How does a binder grip a surface where greasy leucines lie among charged and polar side chains? It must cover the hydrophobic parts without leaving buried polar groups short of partners. That is the problem posed by a largely helical site on a DUF4242 domain-containing protein from an Actinomycetes bacterium. The binder is a nanobody, numbered sequentially along its chain rather than by an antibody scheme. Every structure and every verdict on binding here comes from computation, not experiment.

Target sequence: MRRYLAIHPVAYDKEELGQLAKLQLPAGVTWRYTWCALGDGKTFCEWEAPNRQTVEDILRESGTPCEGIYEVEHYDVKSGDLD

Starting nanobody: DVQLQESGGGLVQAGGSLRLSCAASGSIDSFVVLGWWRQAPGKEREFVARILSGGSTLLADSVKGRFTISIDSAENTLALQMNRLKPEDTAVYYCFALNSLSYWGQGTQVTVSS

Folding the sequences together gives this model.
Amino acid sequence: MRRYLAIHPVAYDKEELGQLAKLQLPAGVTWRYTWCALGDGKTFCEWEAPNRQTVEDILRESGTPCEGIYEVEHYDVKSGDLD
Amino acid sequence: DVQLQESGGGLVQAGGSLRLSCAASGSIDSFVVLGWWRQAPGKEREFVARILSGGSTLLADSVKGRFTISIDSAENTLALQMNRLKPEDTAVYYCFALNSLSYWGQGTQVTVSS
């Protein structure tokens, strides 16, 4: 399982995210967290997926503009561990 | 099992308008995303517009200010109002709907003559 961060030039508010969250995703795909930079018109979405292409396909089919998708690891500063 | 059927395509002169409609066999309000894509000969299918179930819209840069997407819940239809049409808008236009699966219509031809 790999973790991806997708960057979007669109600011989604809580209501819009709640609507999109109703999508049923393929097996092995999880939309985990989203950071909303409403003031800057950007959204950052964390995914777990088998590969980058799976995330790309979901975003394309939903008509979601995307500036980039990066494979990432989450470093917890307090613990000093990757999690 | 969900069927989408487009209508409203045709031949129009540049600068003109067309309104596309998409009828669904099931309740259109049950979909999370509804939208329009188009495909010109020899090109890949490209995004035009989408509307979320709560009414939020997004349009491709190439059609902003000219096209408007809307839902008519009473008629159970998705619409695309296309104004100030250009020859570059010539394509087959496809209705799509998304919840757990994506559903596509058969397409309607829009031809814009110069």

Each step mutates the best design so far and is compared with it.

## Step 1: L58P

Problem: The binder's L58, in CDR2, rests against target P65. Can proline do the same job?

Solution: L58P ranks lower, with no reliable docking. Proline restricts the backbone and removes its amide hydrogen, which may distort this stretch.

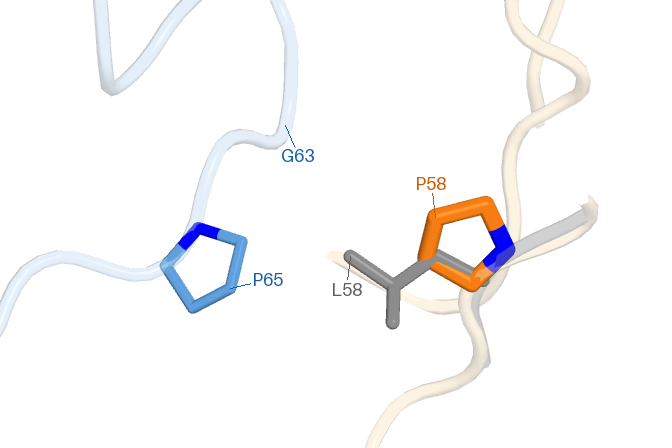
L58P laid onto the earlier pose near target G63 and P65, with the old side chain gray, the new one orange and target residues blue. Here and below, any dashes link polar atoms that lie close in one sampled model; a bond that most other predictions lack is treated as absent in the text.

## Step 2: G54T

Problem: G54 in CDR2 hydrogen-bonds through its backbone to target Q19. What does G54T do?

Solution: The predicted effect is negative, and the binder's placement becomes uncertain. The loop may need a turn that glycine makes more easily than threonine.

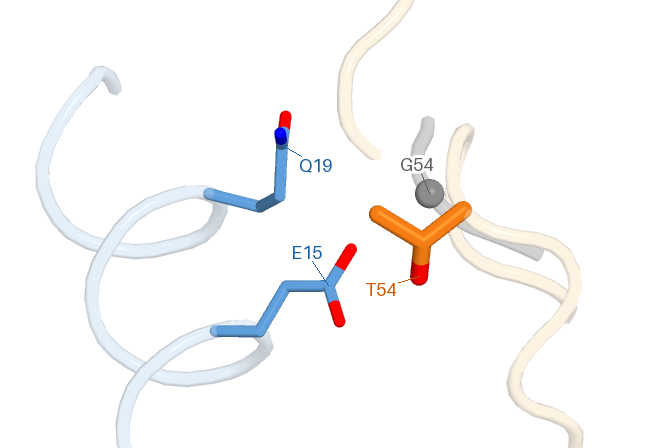
G54T beside target E15 and Q19.

## Step 3: L98S

Problem: L98 in CDR3 lies against target L23 and S62. How does a small polar serine compare?

Solution: L98S scores about level and is not kept. Serine only grazes L23 and E61, while the binder's S102 gains contact with E61, perhaps offsetting the lost packing.

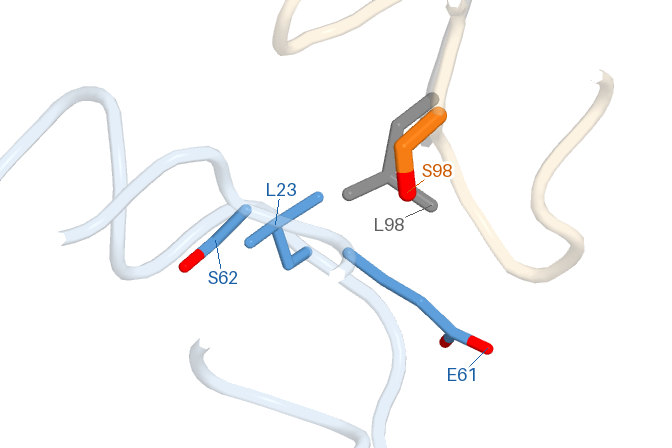
L98S beside target L23, E61 and S62.

## Step 4: N99V

Problem: N99 in CDR3 just brushes target L23 and Q24. Does hydrophobic valine suit the spot?

Solution: N99V is predicted to bind more weakly, and no dependable pose emerges. Such faint original contacts do not explain the drop.

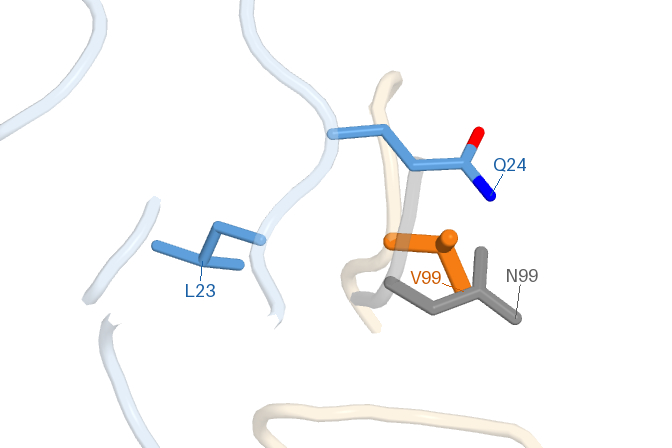
N99V beside target L23 and Q24.

## Step 5: L58P+S100M

Problem: L58 touches target P65, and S100 in CDR3 touches target Q24. What happens with proline and methionine together?

Solution: The pair is inferior by the score and lacks a convincing pose. L58P does this alone, so little can be learned about methionine.

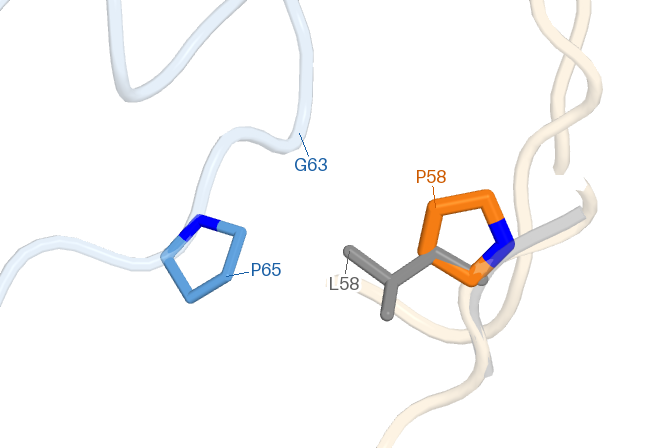
L58P laid onto the earlier pose near target G63 and P65.

## Step 6: V33E+S102R

Problem: V33 in CDR1 grazes target L20 and S62, and S102 in CDR3 grazes target E61. How do two new charges fare?

Solution: The variant ranks lower and is not docked with confidence. Glutamate near a leucine could be costly, but neither mutation is isolated.

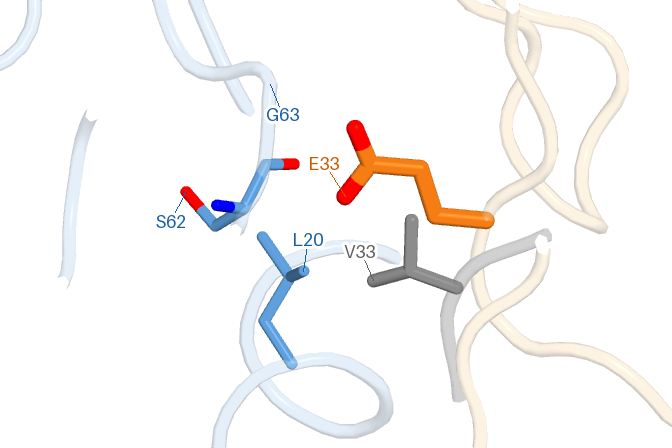
V33E beside target L20, S62 and G63.

## Step 7: S102N

Problem: S102 hardly reaches target E61. What does a longer polar side chain change?

Solution: The predicted effect is neutral, so S102N is dropped. Asparagine hydrogen-bonds to E61 and sits against it, but that bond may merely replace one with water.

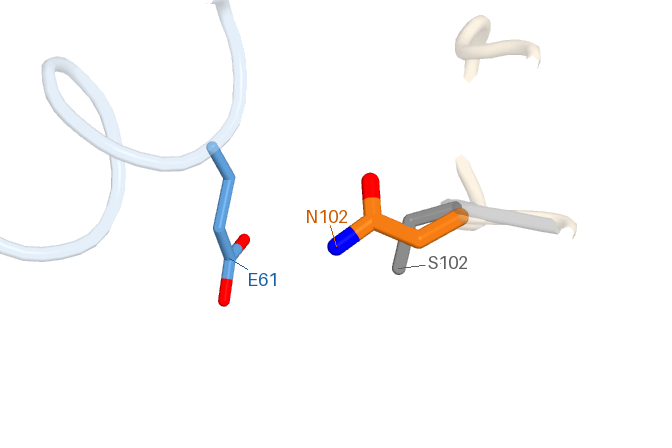
S102N beside target E61.

## Step 8: R50Q+L98S

Problem: R50 in CDR2 hydrogen-bonds to target Y12, and L98 contacts target L23 and S62. What follows from shortening both?

Solution: The pair is predicted to bind far more tightly and becomes the best design so far. Q50 keeps the Y12 bond and adds one to the backbone of target G63, while S98 bonds to the backbone of E61. Around them, the binder's F47 moves from G63 to P65, L58 moves from P65 to Y12, and F96 meets S62.

Shorter, neutral side chains may let the surfaces seat more closely. Since L98S alone is neutral, the gain seems to need R50Q, though whether glutamine suffices is untested.

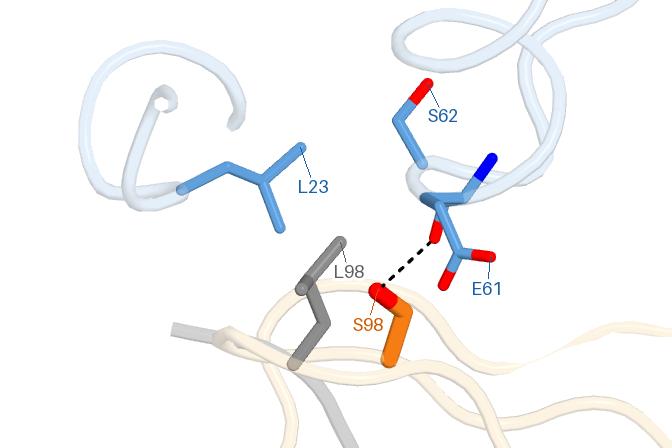
L98S beside target L23, E61 and S62.

## Step 9: N99V

Problem: In the new design, N99 still only skims target L23 and Q24. How does valine behave in this setting?

Solution: N99V scores far below, again without a trustworthy pose. Valine branches close to the backbone and may disturb the shape of CDR3.

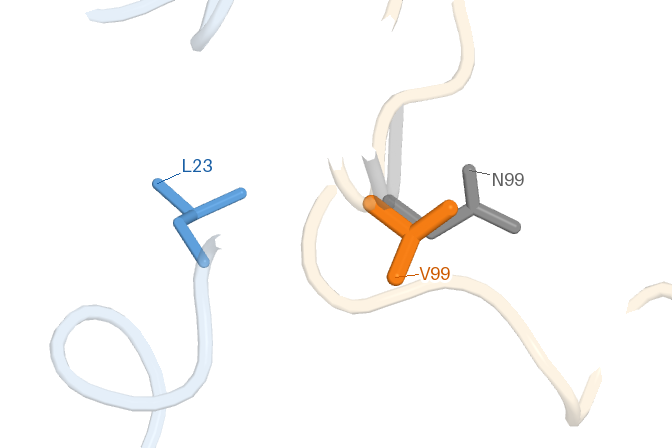
N99V beside target L23.

## Step 10: S102Y

Problem: S102 now sits against target E61, hydrogen-bonding through both backbone and side chain. What if its hydroxyl is carried on a ring?

Solution: S102Y ranks lower. Tyrosine still bonds to E61 and also reaches L23 and S62, but the binder shifts. Q50 loses its bonds to Y12 and G63, and the binder's V32 leaves L23 for E16 and Q19. The ring seems to gain local contact at the expense of the overall fit.

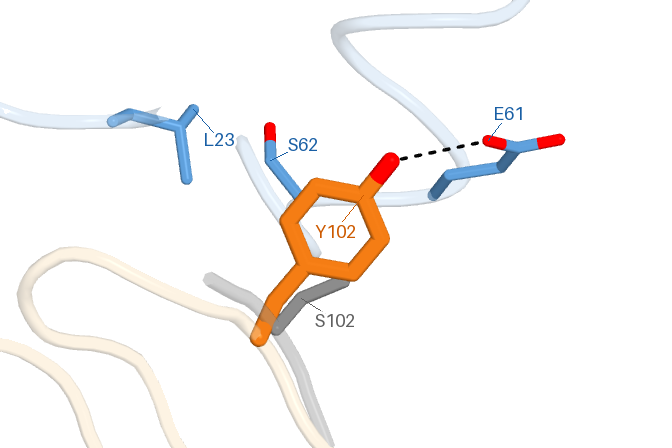
S102Y beside target L23, E61 and S62, with the old binder laid onto the new pose.

## Step 11: S53I

Problem: S53 in CDR2 makes a backbone hydrogen bond to target Q19. Is there a place for isoleucine here?

Solution: The predicted effect is positive, and S53I is carried forward. Isoleucine leans on Q19, and the binder's N99 gains a backbone-to-backbone bond with target Q24. Glutamine has a nonpolar stem, which isoleucine plausibly covers.

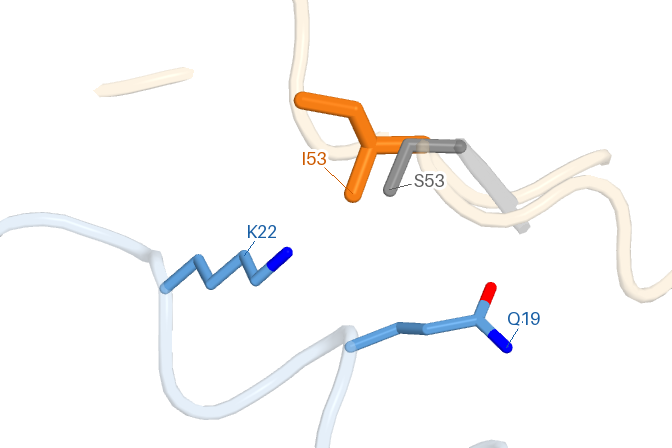
S53I beside target Q19 and K22.

## Step 12: V33S

Problem: V33 now rests on target L23. How does serine serve instead?

Solution: V33S is far inferior by the score. Serine bonds to the backbone of target S62, but Q50 loses its bond to G63 and S102 loses both bonds to E61. Valine probably acts as a nonpolar spacer that keeps those groups aligned.

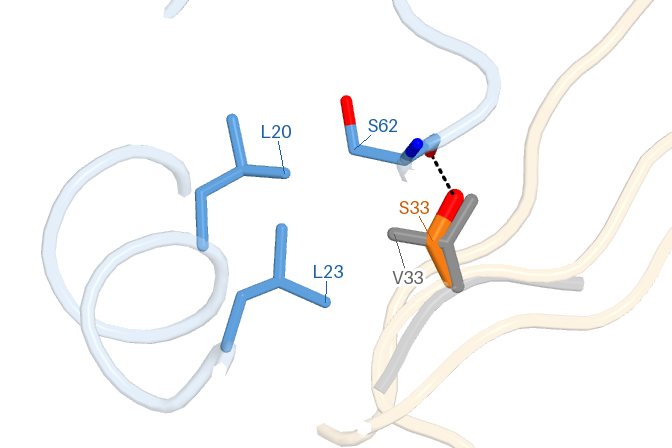
V33S beside target L20, L23 and S62.

## Step 13: S98A

Problem: S98 bonds to the backbone of target E61 and touches S62. What does removing its hydroxyl do?

Solution: S98A is predicted to bind more weakly. Alanine makes only glancing contact with L23, E61 and S62, and the backbone bonds from N99 to Q24 and from S102 to E61 disappear. The hydroxyl appears to help hold CDR3 in place.

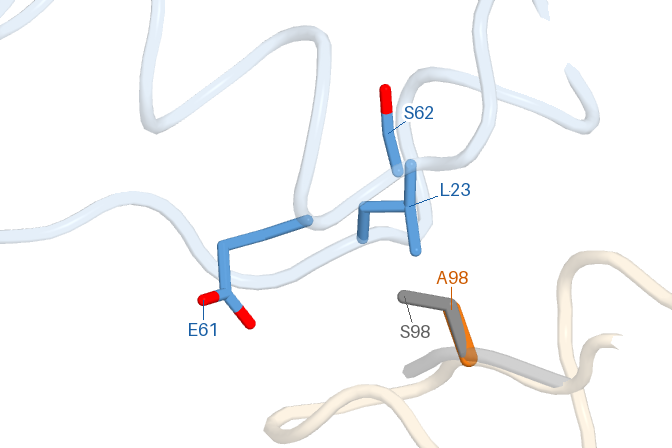
S98A beside target L23, E61 and S62.

## Step 14: T57D+S102Y

Problem: T57 in CDR2 grazes target E16, while S102 bonds twice to target E61. How do aspartate and tyrosine fare together?

Solution: The pair ranks far lower. D57 finds no lasting partner, Y102 contacts L23, E61 and S62, and the pose shifts, taking V32 off K22 and both V32 and V33 off L23. The shift echoes step 10. Repulsion between D57 and E16 may add to the cost, but T57D is not tested alone.

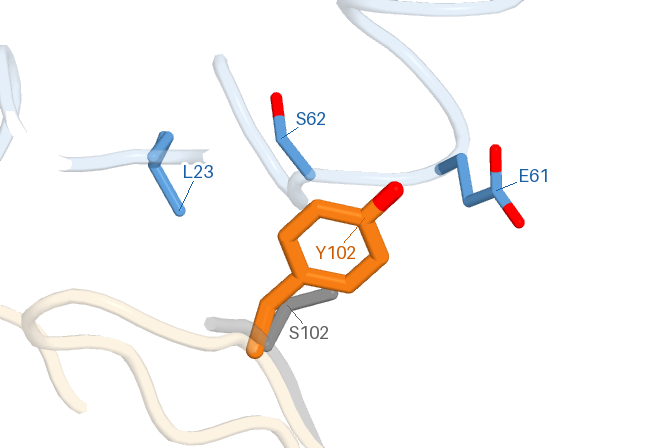
S102Y beside target L23, E61 and S62, with the old binder laid onto the new pose.

## Step 15: N99H

Problem: N99 pairs its backbone with that of target Q24. What does histidine change?

Solution: N99H scores about the same and is not adopted. The backbone bond survives, though S98 loses contact with S62. Histidine, like asparagine and unlike valine, is unbranched at its first side-chain carbon, so it may allow the same loop shape.

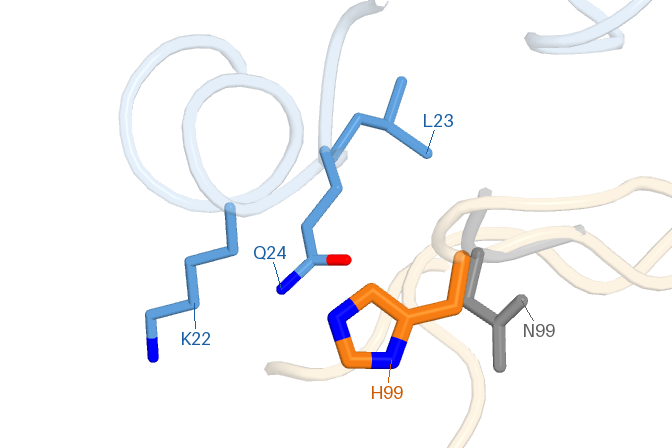
N99H beside target K22, L23 and Q24.

## Step 16: V33I

Problem: V33 contacts target L23. How much does one extra carbon matter?

Solution: V33I is predicted to bind much more weakly. Isoleucine contacts L20 instead, the binder's G54 and S56 lose their hydrogen bonds to Q19, and L58 leaves Y12. Taken with V33S, this suggests a space closely matched to valine.

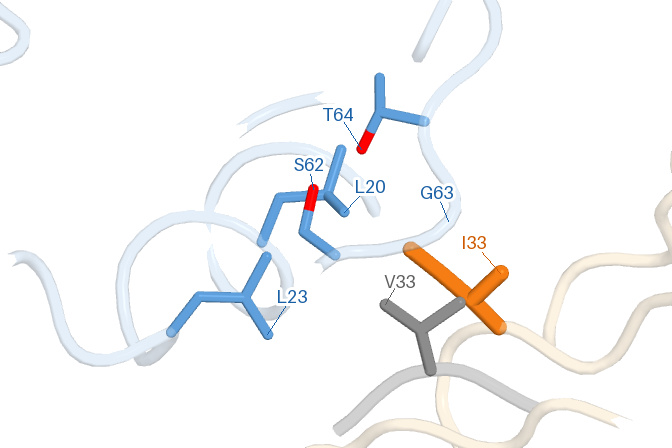
V33I beside target L20, L23 and S62.

## Step 17: S100M

Problem: S100 touches target Q24. What does methionine do without L58P alongside it?

Solution: S100M scores above the best design so far and replaces it. Methionine keeps Q24 and extends to L23, I58 and S62 of the target. Its flexible, nonpolar chain probably fills a hydrophobic recess, outweighing the loss of V33's contact with L23 and N99's bond to Q24.

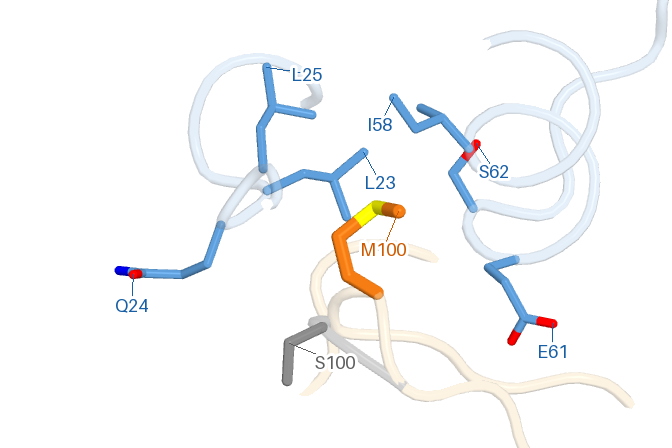
S100M beside target L23, Q24, I58 and S62.

## Step 18: S98N

Problem: S98 still bonds to the backbone of target E61 and touches S62. Can an amide stand in for its hydroxyl?

Solution: The predicted effect is strongly negative. Asparagine loses the bond and only brushes L23 and S62. The binder shifts, with V32 leaving K22 and L23 and F47 leaving V10. The amide probably has the wrong reach and geometry for this bond.

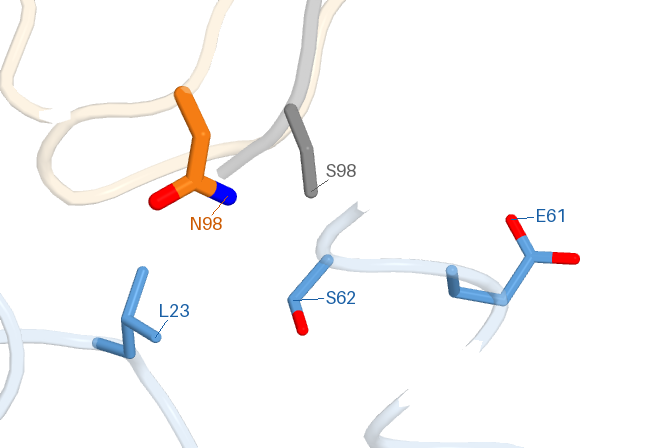
S98N beside target L23, E61 and S62.

## Step 19: S98H

Problem: What if histidine replaces S98, with its bond to target E61 and its contact with S62?

Solution: S98H ranks far lower, and no credible pose is found. Although leucine is tolerated in the starting design, the present arrangement seems to depend on a compact hydrogen-bond donor.

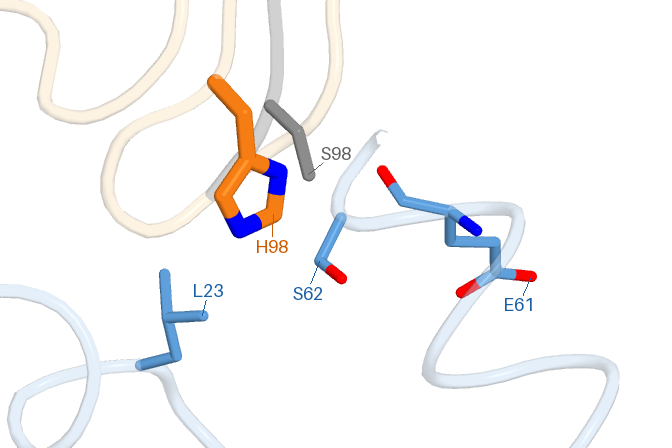
S98H beside target L23, E61 and S62.

## What this target wants

The best design overall is that of step 17, carrying R50Q+S53I+L98S+S100M. It ranks far above the start, and its predicted interface is confident.

Final nanobody: DVQLQESGGGLVQAGGSLRLSCAASGSIDSFVVLGWWRQAPGKEREFVAQILIGGSTLLADSVKGRFTISIDSAENTLALQMNRLKPEDTAVYYCFASNMLSYWGQGTQVTVSS

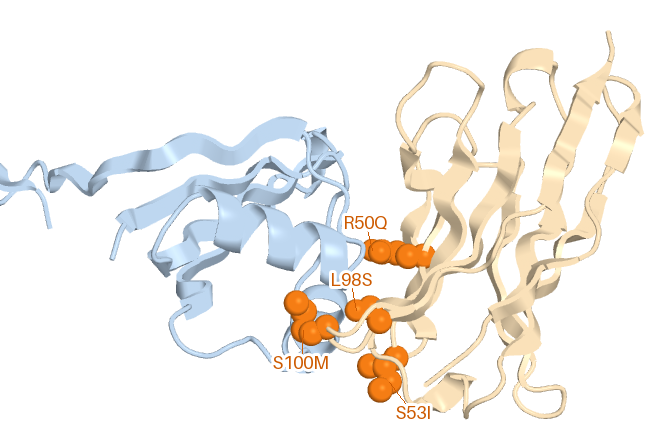
The whole final complex, with the target pale blue, the binder pale orange and the side chains that differ from the start as orange spheres.

The predictions favor compact, neutral hydrogen bonders facing the target's backbone: binder Q50 for G63 and the Y12 side chain, S98 for E61, and S102 also holding E61.

They favor nonpolar cover around these bonds. Binder M100 reaches target L23 and I58, V32 lies on K22 and L23, and L52 spans E16, Q19 and L20. L58 and the framework residues W37 and F47 together cover V10, Y12 and P65, while F96 meets S62 and G63. Isoleucine is preferred to serine at binder position 53, beside the G54 and S56 bonds to target Q19.

They disfavor proline at binder position 58, threonine at 54, valine at 99, tyrosine at 102, replacing V33 with serine or isoleucine, and replacing S98 with alanine, asparagine or histidine. On this modelled surface, a new contact tends to pay only when the hydrogen bonds of Q50, S98 and S102 and those to Q19 stay in place.